Mutating a minibinder against a putative 5'(3')-deoxyribonucleotidase

The target is a putative 5'(3')-deoxyribonucleotidase.

Target sequence: MKKSIAVDMDGVLADVETHFLNWYNEKNAAHLQRRDIKGKTEAEAFPKPGIVREYASTKGFFSSVPLMPNAVEGLKILNEHFDVFIVSAAMEFPQSLVEKRDWLEMHFPFIHWQQIVFCGSKRVISTDFMIDDHPKNLNPFKGTGLLFEAFHNVDIPHNNRVKSWQEILQYFKLSSS

Starting binder sequence: MTREERKQAKLAELRRLQEEAVAEFRRTGDNRPLWRVIGAMSESIQIIGPDELKPLLRAAYDLEKQLKQERKAQ

Predicted starting complex, target first:
Amino acid sequence: MKKSIAVDMDGVLADVETHFLNWYNEKNAAHLQRRDIKGKTEAEAFPKPGIVREYASTKGFFSSVPLMPNAVEGLKILNEHFDVFIVSAAMEFPQSLVEKRDWLEMHFPFIHWQQIVFCGSKRVISTDFMIDDHPKNLNPFKGTGLLFEAFHNVDIPHNNRVKSWQEILQYFKLSSS
Amino acid sequence: MTREERKQAKLAELRRLQEEAVAEFRRTGDNRPLWRVIGAMSESIQIIGPDELKPLLRAAYDLEKQLKQERKAQ
Repeated sequence: MKKSIAVDMDGVLADVETHFLNWYNEKNAAHLQRRDIKGKTEAEAFPKPGIVREYASTKGFFSSVPLMPNAVEGLKILNEHFDVFIVSAAMEFPQSLVEKRDWLEMHFPFIHWQQIVFCGSKRVISTDFMIDDHPKNLNPFKGTGLLFEAFHNVDIPHNNRVKSWQEILQYFKLSSS
Repeated sequence: MTREERKQAKLAELRRLQEEAVAEFRRTGDNRPLWRVIGAMSESIQIIGPDELKPLLRAAYDLEKQLKQERKAQ
């Protein structure tokens, strides 16, 4: 019987960090760089308050988010060896639900609709593994958590930190080299 | 380079990579290069645009499926 794994969307499949920076710089004629947000919380990362919540509430934000590097190949490989579930706390921004579903359908057509979990809280998720960029989802998780590195968590210690999809595959001994 | 020229260069690059991945699959049965190209297509949404990208992704997925079926039949 295959082990199960919960895979976060934002910050793991969807490169929201890049998207926030690009939207902020475009809308404000600014030149904010990754080093300027590194180590800050989402609430304090941008010079204007509420940027993350504002953009996450804006039509078109999630439909246009770029992919995390190597996420398609990586998730395809993972899906061949595990019972994979995409788990997103998408209910926080209800207008994003259709955008996120359509985004997954476009980029990850090998993921069945039964493998998609849109929720408010992840505390009911009882898979064997969880990959997430927020410690608040991993700390109460009873299985094995992998912390996907993001700007807001770089200073937070965690036993199973991964920085890329290559490191995820290496953790599970699925790398080809 | 104009935006249109960058898009056409990206499309040409993706076509070349796909041809290499198809050849590799036919030689070895390894489909990882095919999925790497599908991923590169997906990662190119800002250059290509979603409307043009969507049919390209569908075609690439169908091609990988077809190649796997052909290999099973040998």

All structures and binding effects here come from computation, and none has been measured.

The first variant, R32→K/I45→V, is predicted to bind far worse than the starting binder. Originally, binder R32 lies against target I77 and hydrogen-bonds to the backbone of target L174, while binder I45 grazes target M106 and H107. The variant cannot be placed reliably. Lysine may not reproduce arginine's hydrogen bond, but this variant alone cannot separate the two mutations.

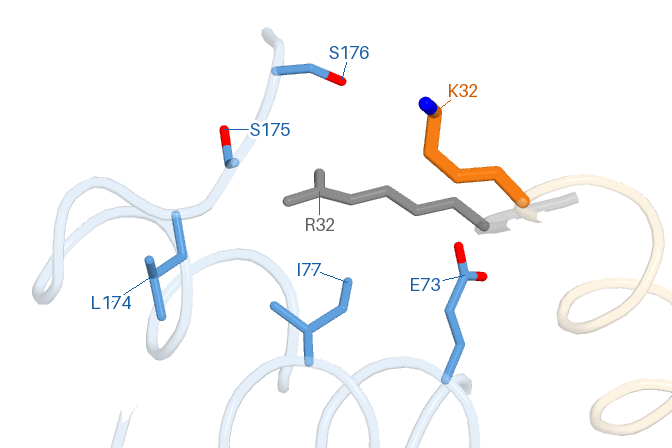
R32→K near target I77 and L174, with the old side chain gray, the new one orange and target residues blue. Dashes in these pictures mark polar contacts in a single prediction; only those that persist from model to model count as bonds in the text.

R36→K/I45→V is predicted to strengthen binding and becomes the working design. Binder position 36 gives up its salt bridge to target E73, keeping only a faint contact, while V45 settles against target M106 and H107. Either mutation could supply the gain. Since V45 appears here too, R32→K is the likelier cause of the previous loss.

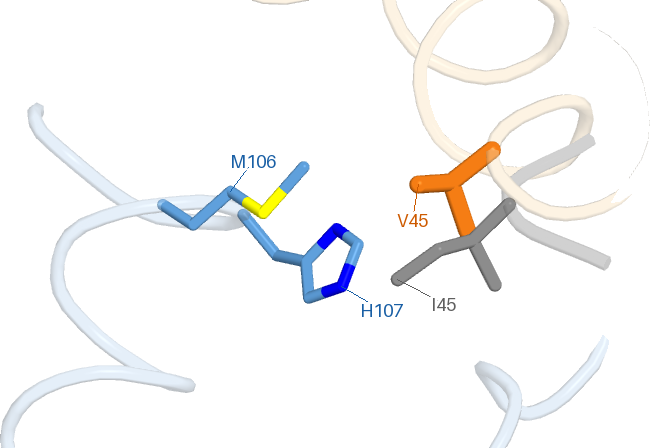
I45→V with target M106 and H107.

E43→Q brings a large predicted loss, with no dependable binding pose. Binder E43 rests on target L67 and hydrogen-bonds to the backbone of target N70. Glutamine would remove the like-charge pairing with target E73, but a neutral amide accepts hydrogen bonds less strongly than a carboxylate, and that appears to matter more.

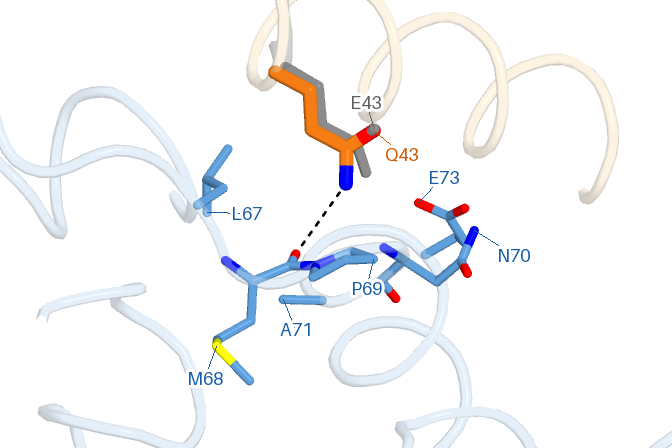
E43→Q beside target L67, N70 and E73.

N31→M ranks better and is carried forward. Neither side chain makes a lasting contact with the target, so the effect seems indirect. The pose shifts: binder W35 trades target F110 for I77, binder K36 leans on target E73, and binder I38 meets target V72. Binder E43 also moves clear of target E73's negative charge.

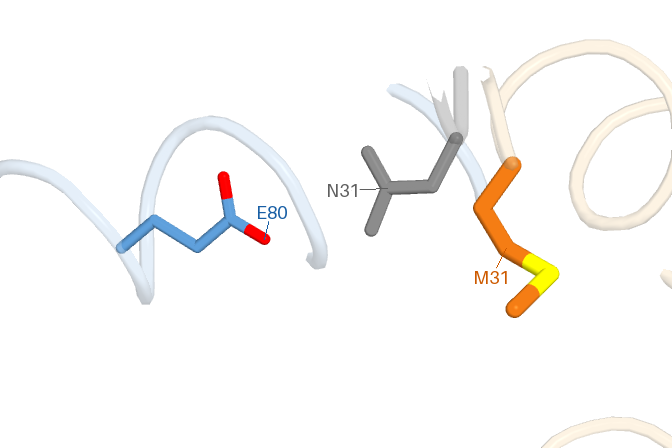
N31→M with target E80.

G39→A is predicted to be severely damaging. Binder G39, in helix 2, lightly touches target L67 and V72, and with alanine the model finds no convincing complex. Glycine lets a helix approach a surface very closely, so even a methyl group may be too much here.

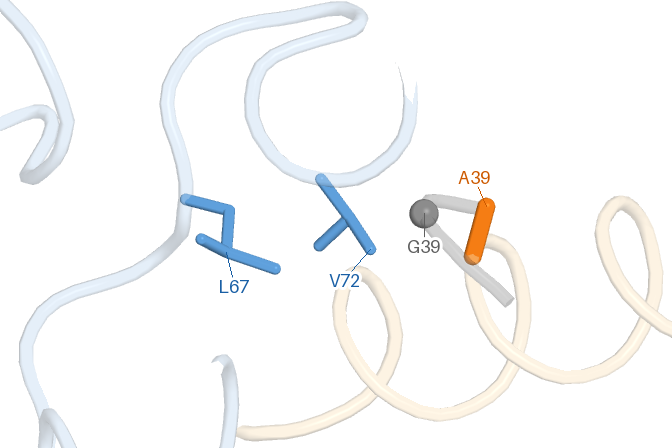
G39→A facing target L67 and V72.

I38→F/Q46→E is predicted to be tolerated, ranking about the same, and is not adopted. Binder F38 only skims target V72, where isoleucine sat firmly, and binder position 46 loses a faint contact with target N22. Binder S42 loses its hydrogen bond to target H107, but new contacts, such as binder W35 with target E80, may compensate.

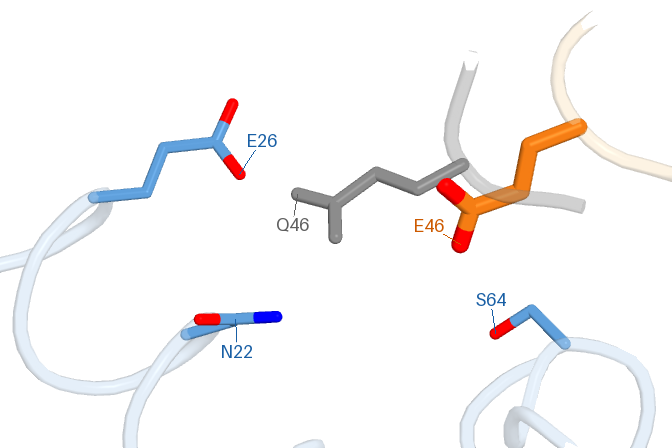
Q46→E near target N22, E26 and S64.

E43→P/E64→D ranks far worse. Binder E43 lies along target L67 and P69 and bonds to the target N70 backbone, whereas proline merely brushes target P66. Binder S42 also loses its hold on target H107. Because binder D64 preserves the salt bridge to target K76, the helix-disrupting proline is the stronger suspect, although the mutations are not tested apart.

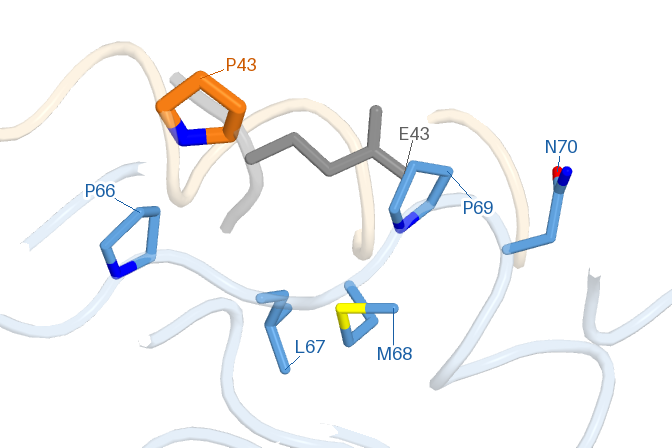
E43→P beside the target loop from P66 to N70.

G39→V is predicted to weaken binding sharply. Glycine's light contact with target L67 and V72 gives way to a complex that cannot be modelled with confidence. Together with the alanine result, this suggests that binder position 39 has no room for a side chain, even one that matches its hydrophobic neighbours.

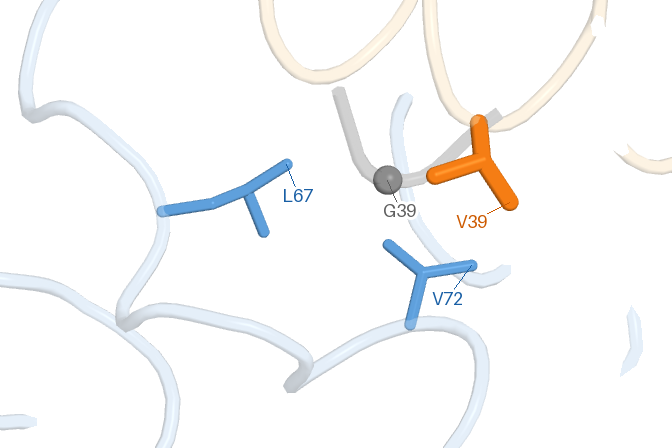
G39→V facing target L67 and V72.

For I38→A/L53→V, the prediction is much weaker binding. Both mutations shrink hydrophobic side chains: binder A38 scarcely reaches target V72, and binder V53 loses leucine's slight contact with target H107. Binder S42 and E43 also come away from target L67. Looser packing is a plausible cause, but each mutation's share is unknown.

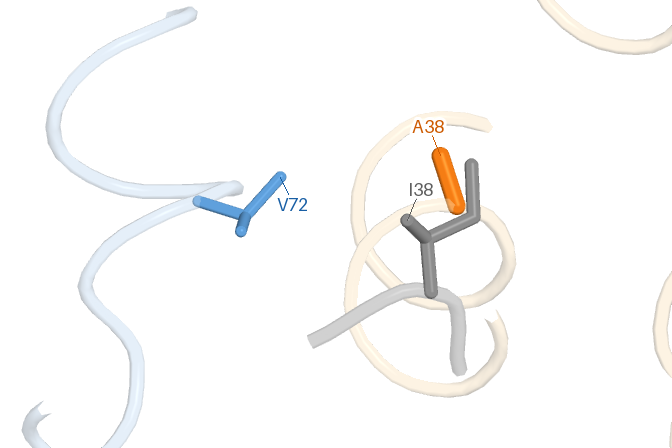
I38→A with target V72.

E64→Y is predicted to bind far worse. Binder E64, in helix 3, forms a salt bridge with target K76, and the tyrosine variant has no trustworthy pose. Tyrosine is both uncharged and bulky, so lost attraction or crowding could be responsible.

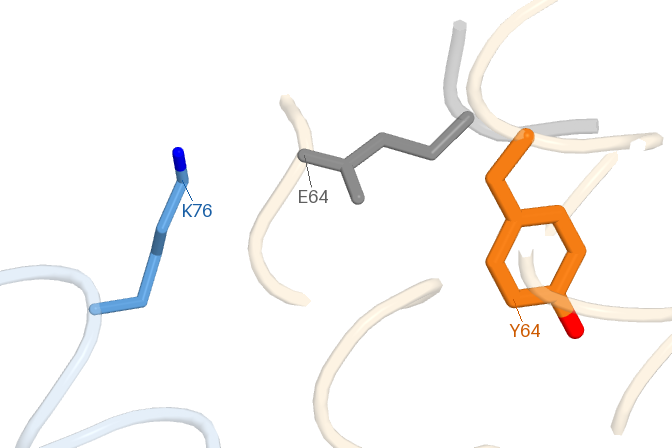
E64→Y opposite target K76.

With E64→V, the predicted loss is again large and the binder's placement uncertain. Valine is small, so crowding is a poor explanation for both results. Neither replacement can form a salt bridge with target K76, which points to negative charge as the useful feature of binder position 64.

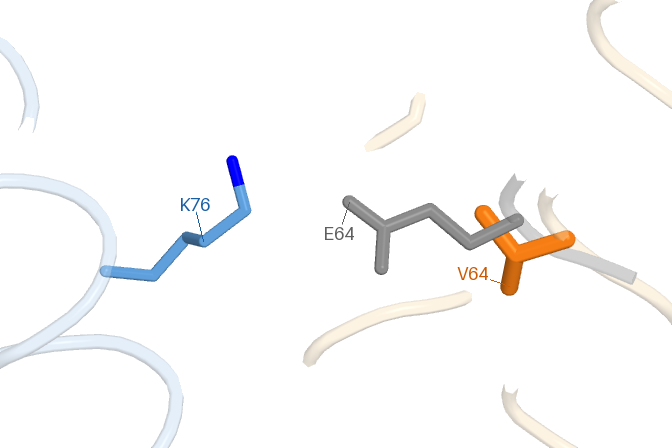
E64→V opposite target K76.

V45→I is predicted to be advantageous and joins the working design, restoring the original residue. In the current pose, binder V45 contacts target P66. Isoleucine keeps that contact and, one carbon longer, also reaches target S64. This hints that R36→K drove the earlier paired gain, though the pose has since shifted.

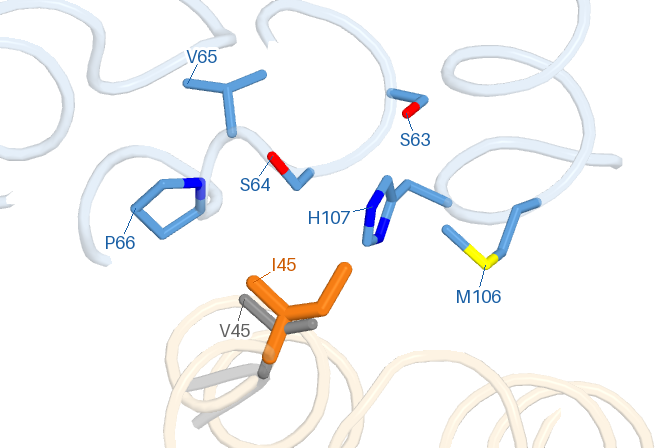
V45→I near target S64 and P66.

S42→P ranks much worse. Binder S42 makes a backbone-to-backbone hydrogen bond with target L67 and also hydrogen-bonds to target H107. Proline still touches both residues but forms neither bond. It lacks a hydroxyl and a backbone NH and tends to bend helices, which may explain why binder I38 and E43 also lose packing contacts.

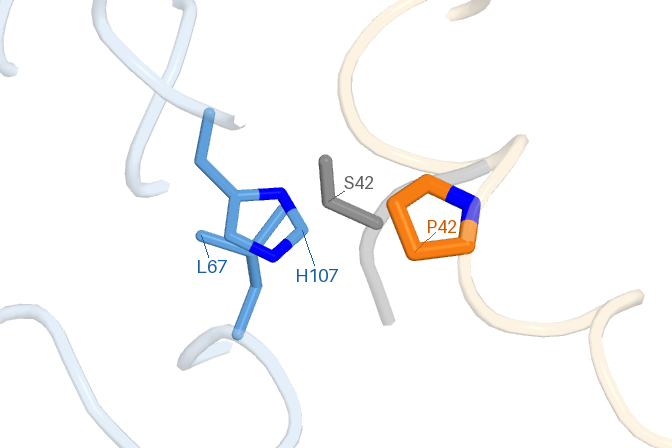
S42→P with target L67 and H107.

Y61→T is a large predicted loss. Binder Y61 lays its ring against target P109 and F110 and hydrogen-bonds to the backbone of target H107. Threonine retains only a glancing contact with P109. It has a hydroxyl too, but is apparently too short to make the bond or cover this hydrophobic patch.

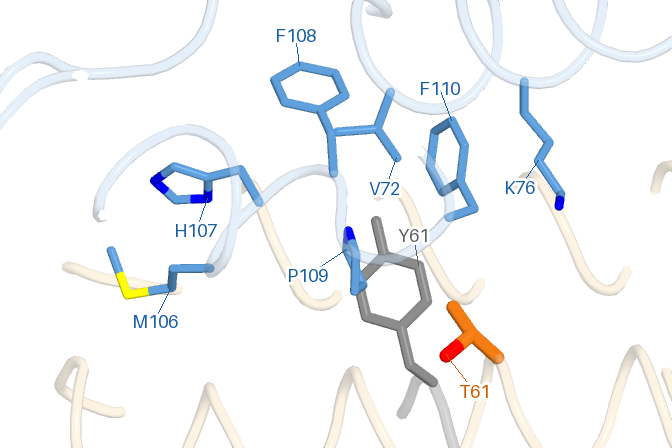
Y61→T near target H107, P109 and F110.

P50→I is predicted to bind better and is kept. Binder P50, in helix 3, has no consistent contact with the target, whereas isoleucine reaches target S64. Binder L57 also gains contact with target H107. The larger side chain probably extends the packing around the target loop that binder I45 already touches.

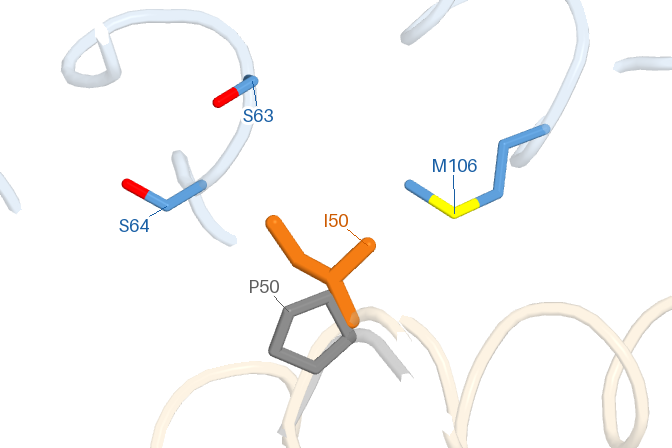
P50→I near target S63, S64 and M106.

I45→L is predicted to weaken binding. Leucine keeps the contact with target S64 but loses target P66. Binder S42 loses its backbone bond to target L67, and binder I50 parts from target S64. Leucine and isoleucine are the same size, so the position of the branch seems to govern the fit.

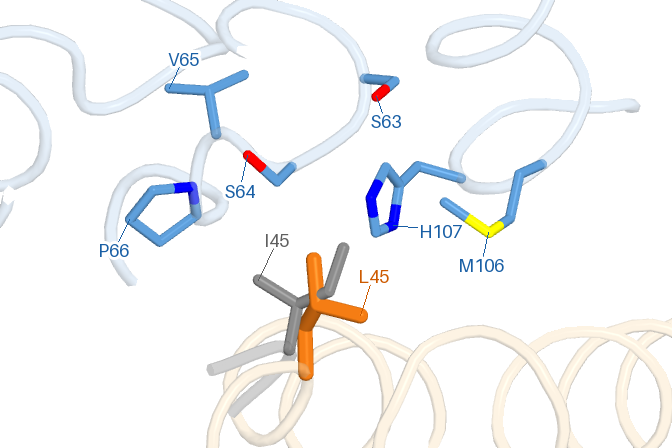
I45→L near target S64 and P66.

Y61→H is predicted to be highly damaging. Histidine still sits against target P109 and F110, but the hydrogen bond to the target H107 backbone disappears, as does binder L57's contact with that residue. Taken with threonine, this suggests that the binder needs tyrosine's combination of a ring and a far-reaching hydroxyl.

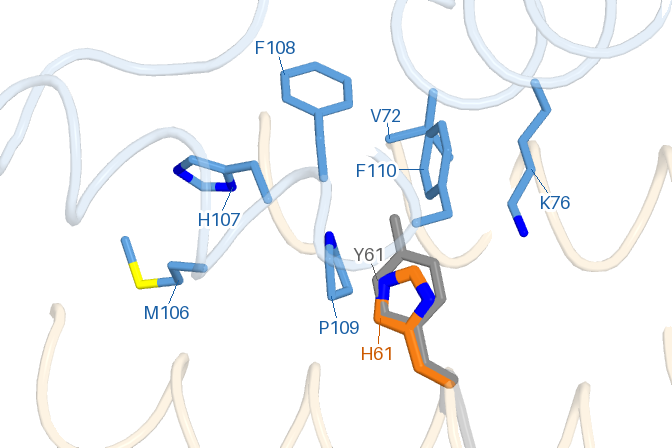
Y61→H near target H107, P109 and F110.

The best design carries N31→M/R36→K/P50→I. It is predicted to bind far better than the starting binder, with a confidently modelled interface.

Final binder sequence: MTREERKQAKLAELRRLQEEAVAEFRRTGDMRPLWKVIGAMSESIQIIGIDELKPLLRAAYDLEKQLKQERKAQ

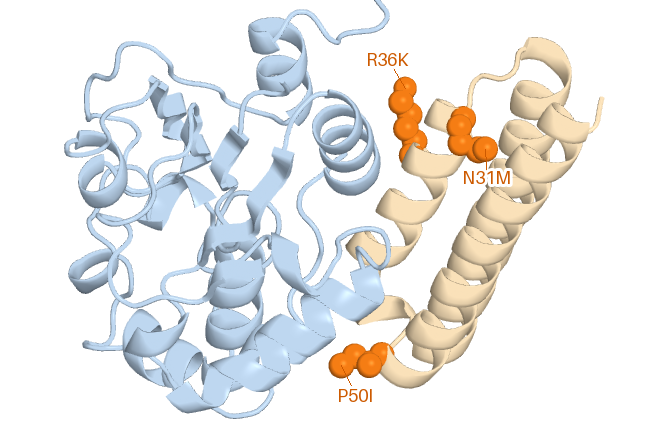
The final complex, with the target pale blue, the binder pale orange and side chains that differ from the start as orange spheres.

The predictions favor a binder whose helix 2 fits closely against the target loop from S64 to N70. That means glycine at binder position 39, serine at 42 to bond with target L67 and H107, and glutamate at 43 for the target N70 backbone. Isoleucine is preferred at binder position 45, against target S64 and P66, and at 50, against S64. Further along the interface, the predictions favor a sizeable hydrophobic residue at 38 for target V72 and probably arginine at 32 for target I77 and L174. Binder K36 and M31 belong to the best design, though their benefit is less clearly explained, and W35 and L57 provide packing but are never varied.

On helix 3, the predictions favor tyrosine at binder position 61, spanning target H107, P109 and F110, and an acidic residue at 64 opposite target K76. They argue against adding a side chain at 39, placing proline at 42 or 43, removing the charge at 43 or 64, and shortening the side chain at 61.